# Side-chain chemistry of a minibinder for immunity protein Imm1

The site on immunity protein Imm1 from Actinomycetes mixes hydrophobic and aromatic side chains with acidic and basic ones, spread across strands and loops. A binder has to cover the nonpolar surface without burying polar groups that have no partner. All structures and binding outcomes here were computed by a predictive model, and none was measured in an assay.

Target sequence: MAFTVMYHPDEAPAEVTTVAELDALLDRVTADAIEEDVPTYAEIVTADRQHILQIGLGQPDYSSLIYCDKPADILETSKGTVPMPDDSGFDYGGTWTDAPIDSAIPIPTARQAARTFLSSGGDRPTNLKWQKPEYGQPNQLAPNDLA

Starting binder, 94 residues: NPKVNVDVRIVRRVKATYNTYSGVLVVRIEFKDGSSMSVHYIIDPDDFDTDDLDDVADAVTATILDNAIPGFSEAFAVTVVRRGVYVNLDTGRR

In silico complex, binder last:
Amino acid sequence: MAFTVMYHPDEAPAEVTTVAELDALLDRVTADAIEEDVPTYAEIVTADRQHILQIGLGQPDYSSLIYCDKPADILETSKGTVPMPDDSGFDYGGTWTDAPIDSAIPIPTARQAARTFLSSGGDRPTNLKWQKPEYGQPNQLAPNDLA
Amino acid sequence: NPKVNVDVRIVRRVKATYNTYSGVLVVRIEFKDGSSMSVHYIIDPDDFDTDDLDDVADAVTATILDNAIPGFSEAFAVTVVRRGVYVNLDTGRR
């Protein structure tokens, strides 16, 4: 059954059924993201829409993943193993999305996770560790205003 | 869905994208000091009428206000992806 990949606001979603098709598509999305200088989440969705993998493409040194299993009530991010830049993130459908805290992984690890997600029929990839997402807090003002 | 309950007094702007196919909502909250955070939510498209943009706007707005920015009274922009088509909504007026 075909998975649906949504990656660019101006293009129709793509359908993929094989790892070769997925790899070719993600290579094109990466190349376009680099050319446009807009790192991008590609969103890969199972045919029944119950499992979702978002893969960050177009950053030079890292990727970041989001995995969702709706029946299991799971929403998780990759457990980081590489440094994250201060302005880390990817565009999702026109909204710049800061990558979750400590979520950066090597690009080859992320690409292998996408292949595993497709070939397993939407299972959580096992070639990396996962965690609940933690979101940055913006306020670094000293508590002097409270004292 | 995570409850982050941001202090709305320090929020400058909110922007969001909702994909009616996957049900993923991404919310970016920009703060007055120039920092930001982004939060992922799931709103199952089978739970409401995704062909009705008012119904979509209501579901998305309720999720954002209930979980991220309770008490935020300013409008914010939501991009809706429907079958690969982006539709911008102006929400939060109510």
């Amino acid at each position: 059954m075909a998975f649906t990949v949504m990656y660019h606001p101006d293009e129709a979603p793509a359908e993929v059924t094989t790892v070769a098709e997925l790899d070719a598509l993600l290579d094109r999305v990466t190349a376009d993201a680099i050319e446009e200088d807009v790192p991008t989440y590609a969103e890969i969705v199972t045919a029944d829409r119950q499992h979702i993998l978002q893969i960050g493409l177009g950053q030079p040194d890292y990727s970041s993943l989001i995995y969702c299993d709706k029946p299991a009530d799971i929403l998780e991010t990759s457990k980081g193993t590489v440094p994250m830049p201060d302005d880390s993130g990817f565009d999702y459908g026109g909204t710049w999305t800061d990558a979750p805290i400590d979520s950066a992984i090597p690009i080859p690890t992320a690409r292998q996770a996408a292949r595993t997600f497709l070939s397993s029929g939407g299972d959580r990839p096992t070639n990396l560790k996962w965690q609940k997402p933690e979101y940055g807090q913006p306020n670094q003002l000293a508590p002097n205003d409270l004292a | 869905n995570p409850k982050v309950n941001v202090d709305v007094r320090i929020v400058r702007r909110v922007k969001a994208t909702y994909n009616t196919y996957s049900g993923v909502l991404v919310v970016r909250i920009e703060f007055k000091d120039g920092s930001s955070m982004s939060v992922h939510y799931i709103i199952d498209p089978d739970d409401f009428d995704t062909d009705d943009l008012d119904d979509v706007a209501d579901a998305v707005t309720a999720t954002i206000l209930d979980n991220a920015i309770p008490g935020f009274s300013e409008a914010f922009a939501v991009t809706v992806v429907r079958r690969g088509v982006y539709v911008n909504l102006d929400t939060g007026r109510r």

Each design added binder mutations to the running best, initially the starting binder, and was compared with it. Because mutations came in pairs, explanations involving either one alone are inferences.

## 1. S22P + I42F

Once S22P + I42F was introduced, the binder was predicted to bind much more weakly, and the pair was dropped. Binder Ser22 had hydrogen-bonded to target Glu43. Proline, lacking a hydroxyl, lost that bond, although it kept the backbone bond to target Lys70 and reached Val45. Binder Phe42 retained isoleucine's contact with target Cys68 but not with Lys70. Leaving the Glu43 carboxylate with less polar support may have been costly.

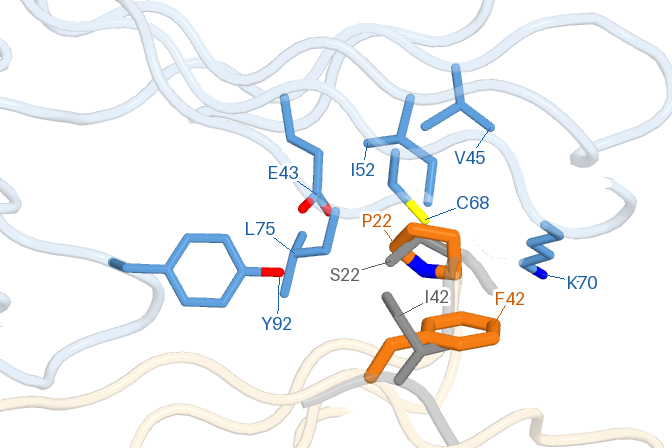
S22P + I42F near target Glu43, Ile52, Cys68 and Lys70, with old side chains gray, new ones orange and target residues blue. Dashes in these pictures mark polar contacts in a single prediction; the description keeps to bonds found in a majority of the models.

## 2. I10L + V24I

I10L + V24I pushed predicted binding upward and became the running best. On the binder's second strand, Ile24 kept valine's contacts with target Ile52 and Tyr92 and exchanged Glu43 for Cys68, a plausibly better setting for a hydrocarbon. Binder loop residue 10 only grazed the target before and after. However, binder Asn5 and Asp7 gained backbone hydrogen bonds to target Ala142 and Gln140, which may also have helped.

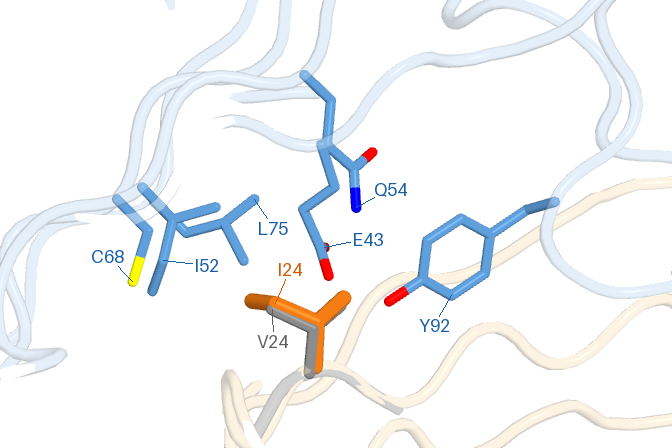
V24I among target Glu43, Ile52, Cys68 and Tyr92.

## 3. S22K + Y86F

The S22K + Y86F variant's predicted grip was far looser, and it was discarded. Binder Ser22 had bonded to target Glu43, and binder Tyr86 had rested against target Pro9. The model could not place the variant reliably, so its contacts offered no explanation. Lysine might complement Glu43 in charge, but it is much longer than serine and would also lie near target Lys70.

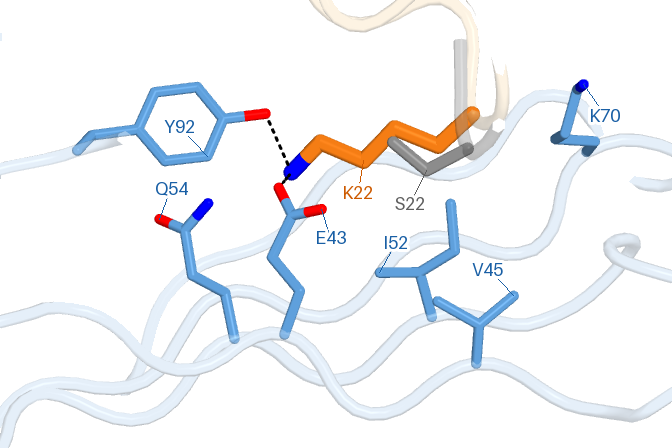
S22K with target Glu43, Ile52 and Lys70.

## 4. P2V + S35Y

Under P2V + S35Y, the modelled interface became neither stronger nor weaker, and the running best stood. Binder Val2 only brushed target Tyr135, which proline had contacted, and binder Tyr35 found no stable replacement for serine's hydrogen bond to target Gln140. The backbone bonds of binder Asn5 and Asp7 also disappeared, suggesting that these peripheral contacts contributed little.

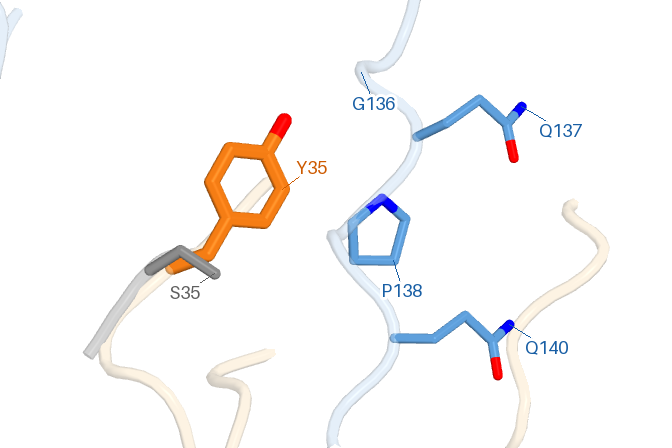
S35Y with target Pro138 and Gln140.

## 5. I24R + D44S

After I24R + D44S, the binder was expected to bind far more loosely, and neither mutation was kept. No reliable arrangement of the complex emerged. Binder Asp44 had scarcely met target Lys70, whereas binder Ile24 had sat among target Ile52, Cys68 and Tyr92. Placing a long, charged arginine in that largely nonpolar space was the more plausible cause.

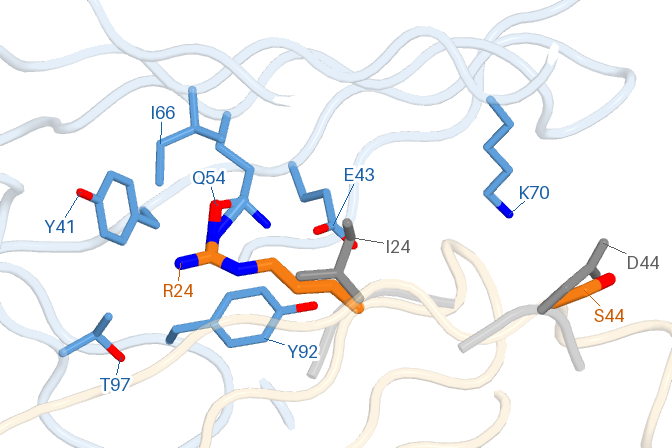
I24R + D44S with target Glu43, Gln54, Lys70 and Tyr92.

## 6. I42M + G84E

I42M + G84E gave a predicted gain in affinity and became the running best. On the binder's third strand, Ile42 had touched target Cys68 and Leu75. The flexible, unbranched methionine lay against target Lys70 instead, perhaps along its hydrocarbon stem. Binder Glu84 made no persistent contact where glycine had grazed target Pro13. A salt bridge between binder Asp46 and target Arg49 also formed, leaving the source of the gain uncertain.

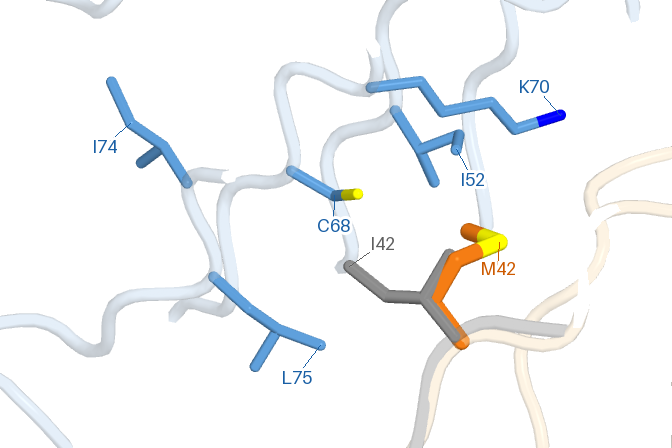
I42M with target Cys68, Lys70 and Leu75.

## 7. D7E + V26T

With D7E + V26T introduced, the binder became weaker in the prediction, and the pair was rejected. Binder Glu7 lost aspartate's backbone bond to target Gln140 and its contact with Ala142. Binder Thr26 still met target Tyr92 and Thr97, but replaced one of valine's methyl groups with a hydroxyl that found no target partner, a possible desolvation cost. The binder also shifted on the target, complicating the interpretation.

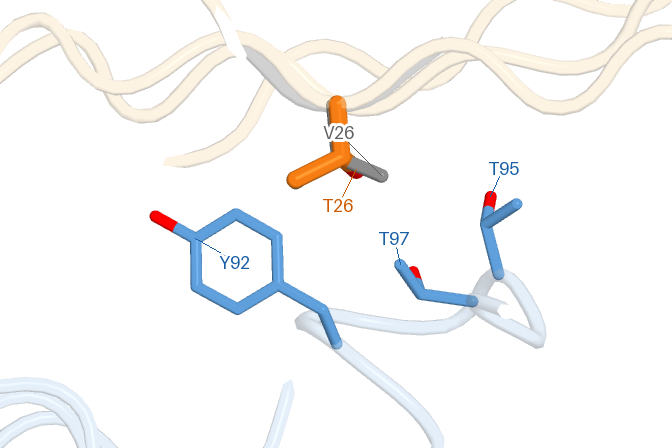
V26T with target Tyr92, Thr95 and Thr97.

## 8. H40R + Y86W

H40R + Y86W raised predicted binding, and both were carried forward. On the binder's third strand, Arg40 preserved histidine's hydrogen bond to target Gln54 and contacts with Ile66 and Leu75. It lost a backbone bond to target Tyr135 but gained a hydrogen bond to Tyr41, consistent with arginine's longer reach.

On the binder's fifth strand, Tyr86 had touched only target Pro9. The broader tryptophan covered target Met6, His8, Pro9, Tyr92 and Gly93 and hydrogen-bonded to the His8 backbone. Nearby, binder Arg83 formed a salt bridge with target Asp10.

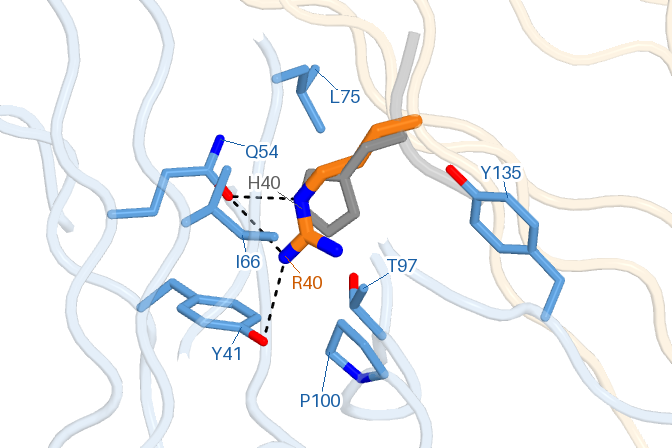
H40R with target Tyr41, Gln54, Ile66 and Leu75.

## 9. S22E + F31Y

The S22E + F31Y variant's computed grip was much looser, so it was set aside. Binder Glu22 gained a hydrogen bond to target Tyr92 but put a negative charge beside target Glu43, serine's former partner, which probably caused repulsion. Binder Tyr31 left phenylalanine's contact with target Gln140 for Gly136, Gln137 and Pro138. Binder Ala16 also lost its backbone bond to target Thr95.

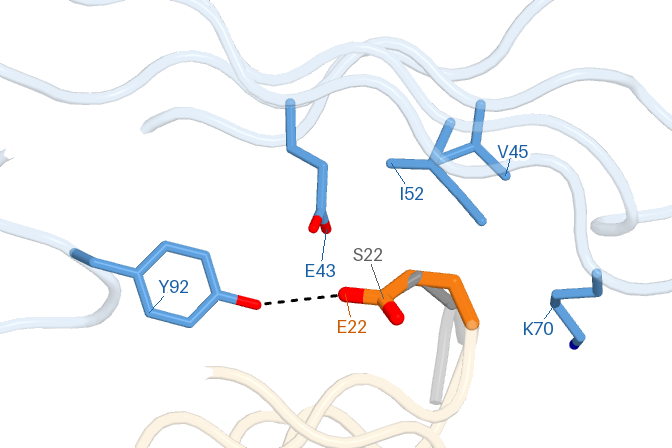
S22E with target Glu43, Lys70 and Tyr92.

## 10. P2Y + R9Y

Under P2Y + R9Y, the predicted interface became much weaker, and the pair was dropped. Binder Tyr2 touched target Tyr135 as proline had, while binder Tyr9 lost arginine's contact with target Leu146. Farther away, the salt bridge between binder Arg83 and target Asp10 disappeared. The local changes did not readily explain so large a loss.

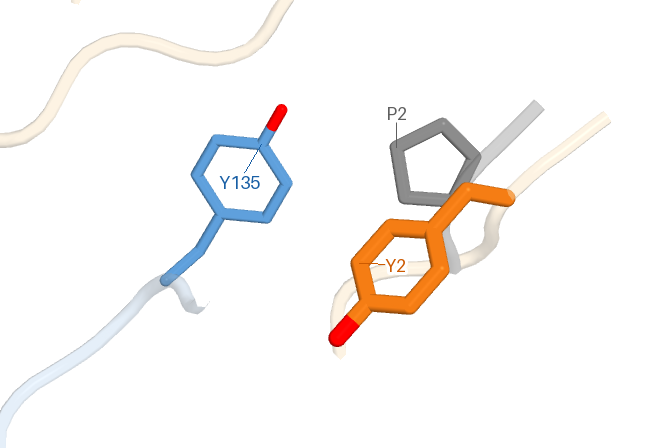
P2Y with target Tyr135.

## 11. S36G + R83L

After S36G + R83L, the binder was predicted to bind far more loosely, and the running best stayed. Binder Gly36 could not make serine's hydrogen bond to target Asp98. Binder Leu83 touched target Ala12 but gave up arginine's salt bridge with Asp10 and contact with Pro9. Each mutation removed a partner from a target carboxylate, a plausible reason for the loss.

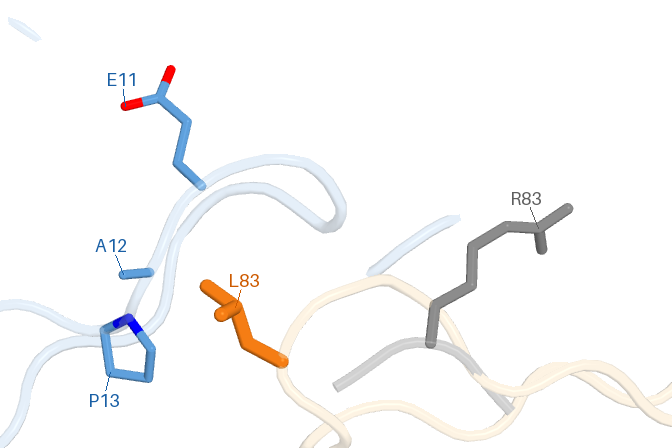
R83L near target Glu11, Ala12 and Pro13, with the old binder laid onto the new pose.

## 12. I24F + R40H

I24F + R40H gave a predicted loss in affinity and was not kept. Binder Phe24 retained target Tyr92 and reached Gln54, Ile66 and Cys68, but left Ile52. Binder His40 bonded to target Tyr135 and lacked arginine's hydrogen bonds to Tyr41 and Gln54. The phenyl ring may have intruded on the space around Gln54, or histidine may simply have been the poorer partner.

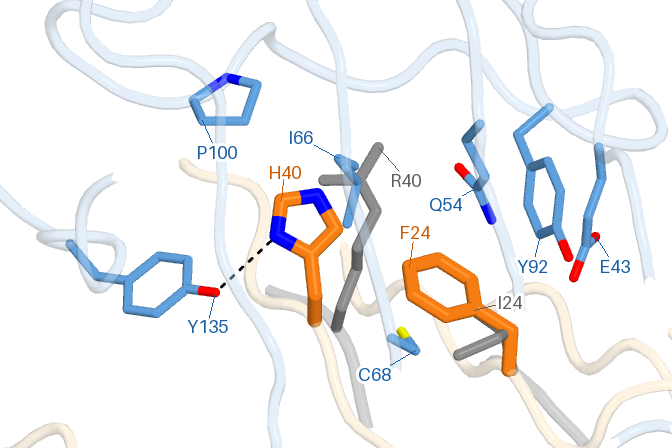
I24F + R40H with target Gln54, Ile66, Tyr92 and Tyr135.

## 13. N5D + W86F

Once N5D + W86F was introduced, modelled binding was weaker, and the pair was discarded. Binder residue 5 had no lasting target contact in either form. Binder Phe86 lost all of tryptophan's contacts, including the bond to the target His8 backbone, and the Arg83 salt bridge to target Asp10 vanished too. The smaller ring, with no hydrogen-bond donor, was the likelier cause.

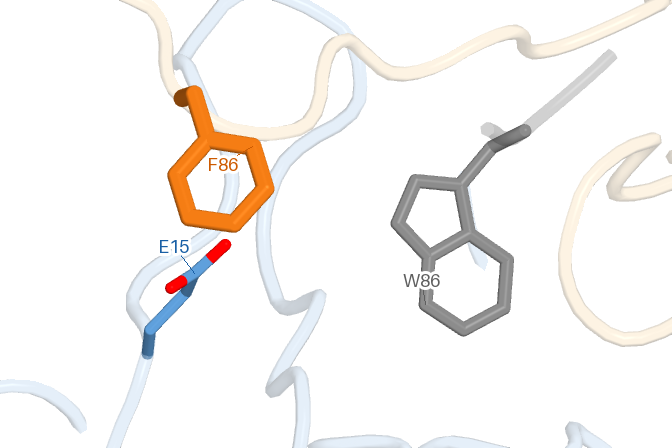
W86F with target Glu15, the old binder laid onto the new pose.

## 14. N19R + S38Q

N19R + S38Q pushed predicted binding sharply downward and was rejected. Binder Arg19 replaced asparagine's hydrogen bond to target Glu43 with a salt bridge. Binder Gln38 kept serine's bond to the target Asp98 backbone but lost the one to its side chain. Binder Ala16 and Thr17 also lost bonds to target Thr95 and the Tyr92 backbone, suggesting that the longer side chains disturbed a close fit.

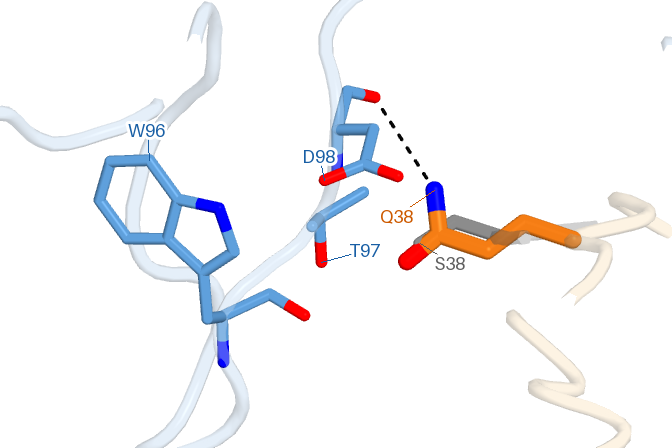
S38Q with target Trp96, Thr97 and Asp98.

## 15. V26L + F31I

The V26L + F31I variant's predicted grip was looser, leaving the running best unchanged. Binder Leu26 kept valine's contacts with target Tyr92 and Thr97 and added Thr95, while binder Ile31 touched target Pro138 instead of phenylalanine's Gln140. The contacts did not clearly explain the outcome, although leucine may have suited the space or the strand less well than the compact, β-branched valine.

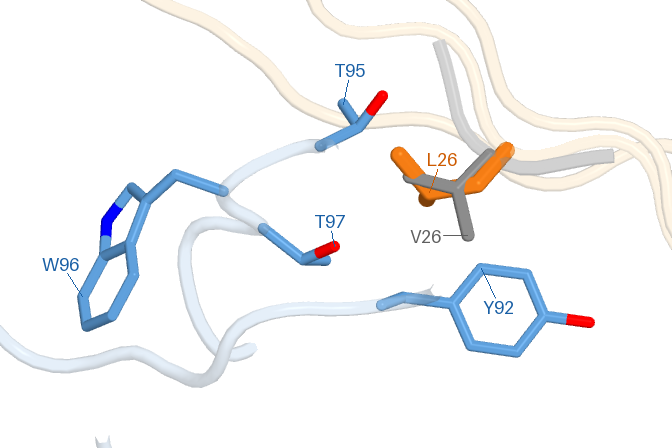
V26L with target Tyr92, Thr95 and Thr97.

## 16. R40P + W86Y

Under R40P + W86Y, the computed interface became far weaker, and neither mutation was retained. Of arginine's partners, binder Pro40 kept only target Ile66. Proline also lacks a backbone NH and may have distorted the strand. Binder Tyr86 still met target Pro9, Tyr92 and Gly93 but lost tryptophan's hold on Met6 and His8, and the binder shifted position.

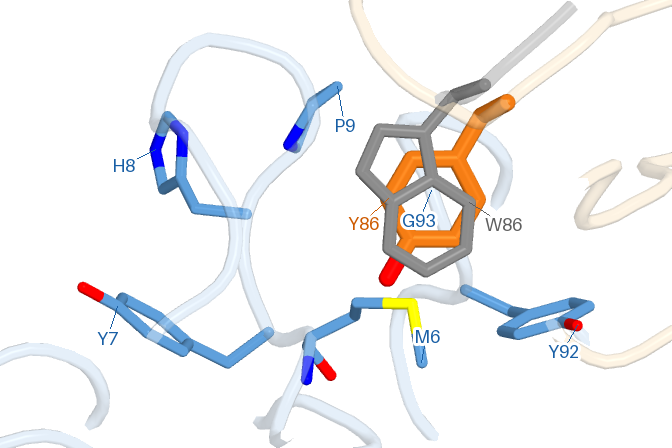
W86Y with target Met6, His8, Pro9 and Tyr92.

## 17. F31D + W86H

After F31D + W86H, the binder was expected to bind much more loosely, and the pair was dropped. Binder Asp31 only skimmed target Gln140, where phenylalanine had rested. Binder His86 retained just target Pro9, and the Arg83 salt bridge to target Asp10 was lost. Histidine can donate a hydrogen bond but apparently could not span the surface tryptophan had covered.

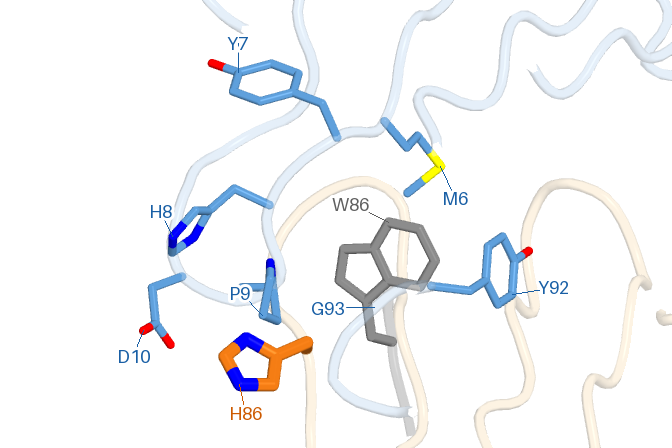
W86H with target Met6, His8, Pro9 and Asp10.

## The resulting binder

The best design overall came from design 8 and carried I10L + V24I + H40R + I42M + G84E + Y86W. It was predicted to bind far better than the starting binder, with a confidently modelled interface.

Final sequence: NPKVNVDVRLVRRVKATYNTYSGILVVRIEFKDGSSMSVRYMIDPDDFDTDDLDDVADAVTATILDNAIPGFSEAFAVTVVRREVWVNLDTGRR

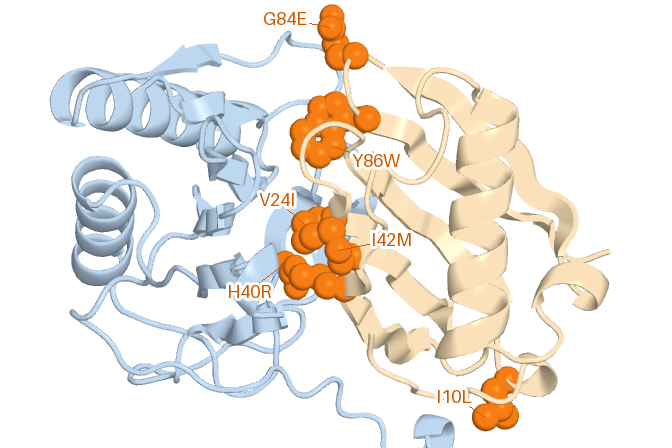
The whole final complex, with the target pale blue, the binder pale orange and side chains that differ from the start as orange spheres.

## What the predictions favored

At the centre of the interface, the predictions favored aliphatic binder residues of moderate size: Ile24 against target Ile52 and Tyr92, Val26 against Tyr92 and Thr97, and Met42 along Lys70. Beside them, binder Arg40 supplied both a stem for target Ile66 and Leu75 and hydrogen bonds to Tyr41 and Gln54. Binder position 86 was best served by tryptophan, a broad ring with a donor for the target His8 backbone.

The target's carboxylates were best matched by small polar binder residues, Asn19 and Ser22 at Glu43 and Ser36 and Ser38 at Asp98, along with salt bridges from Arg28 to Asp98 and Arg83 to Asp10. Binder Ala16, Thr17 and Tyr21 made further hydrogen bonds to the target but were never mutated.

Although no mutation was tested alone, the predictions argued against charge or proline at binder position 22, arginine or phenylalanine at 24, proline at 40, smaller rings at 86 and replacement of Phe31. They also disfavored lengthening or removing the small polar side chains facing the target's acids, even when a new salt bridge resulted.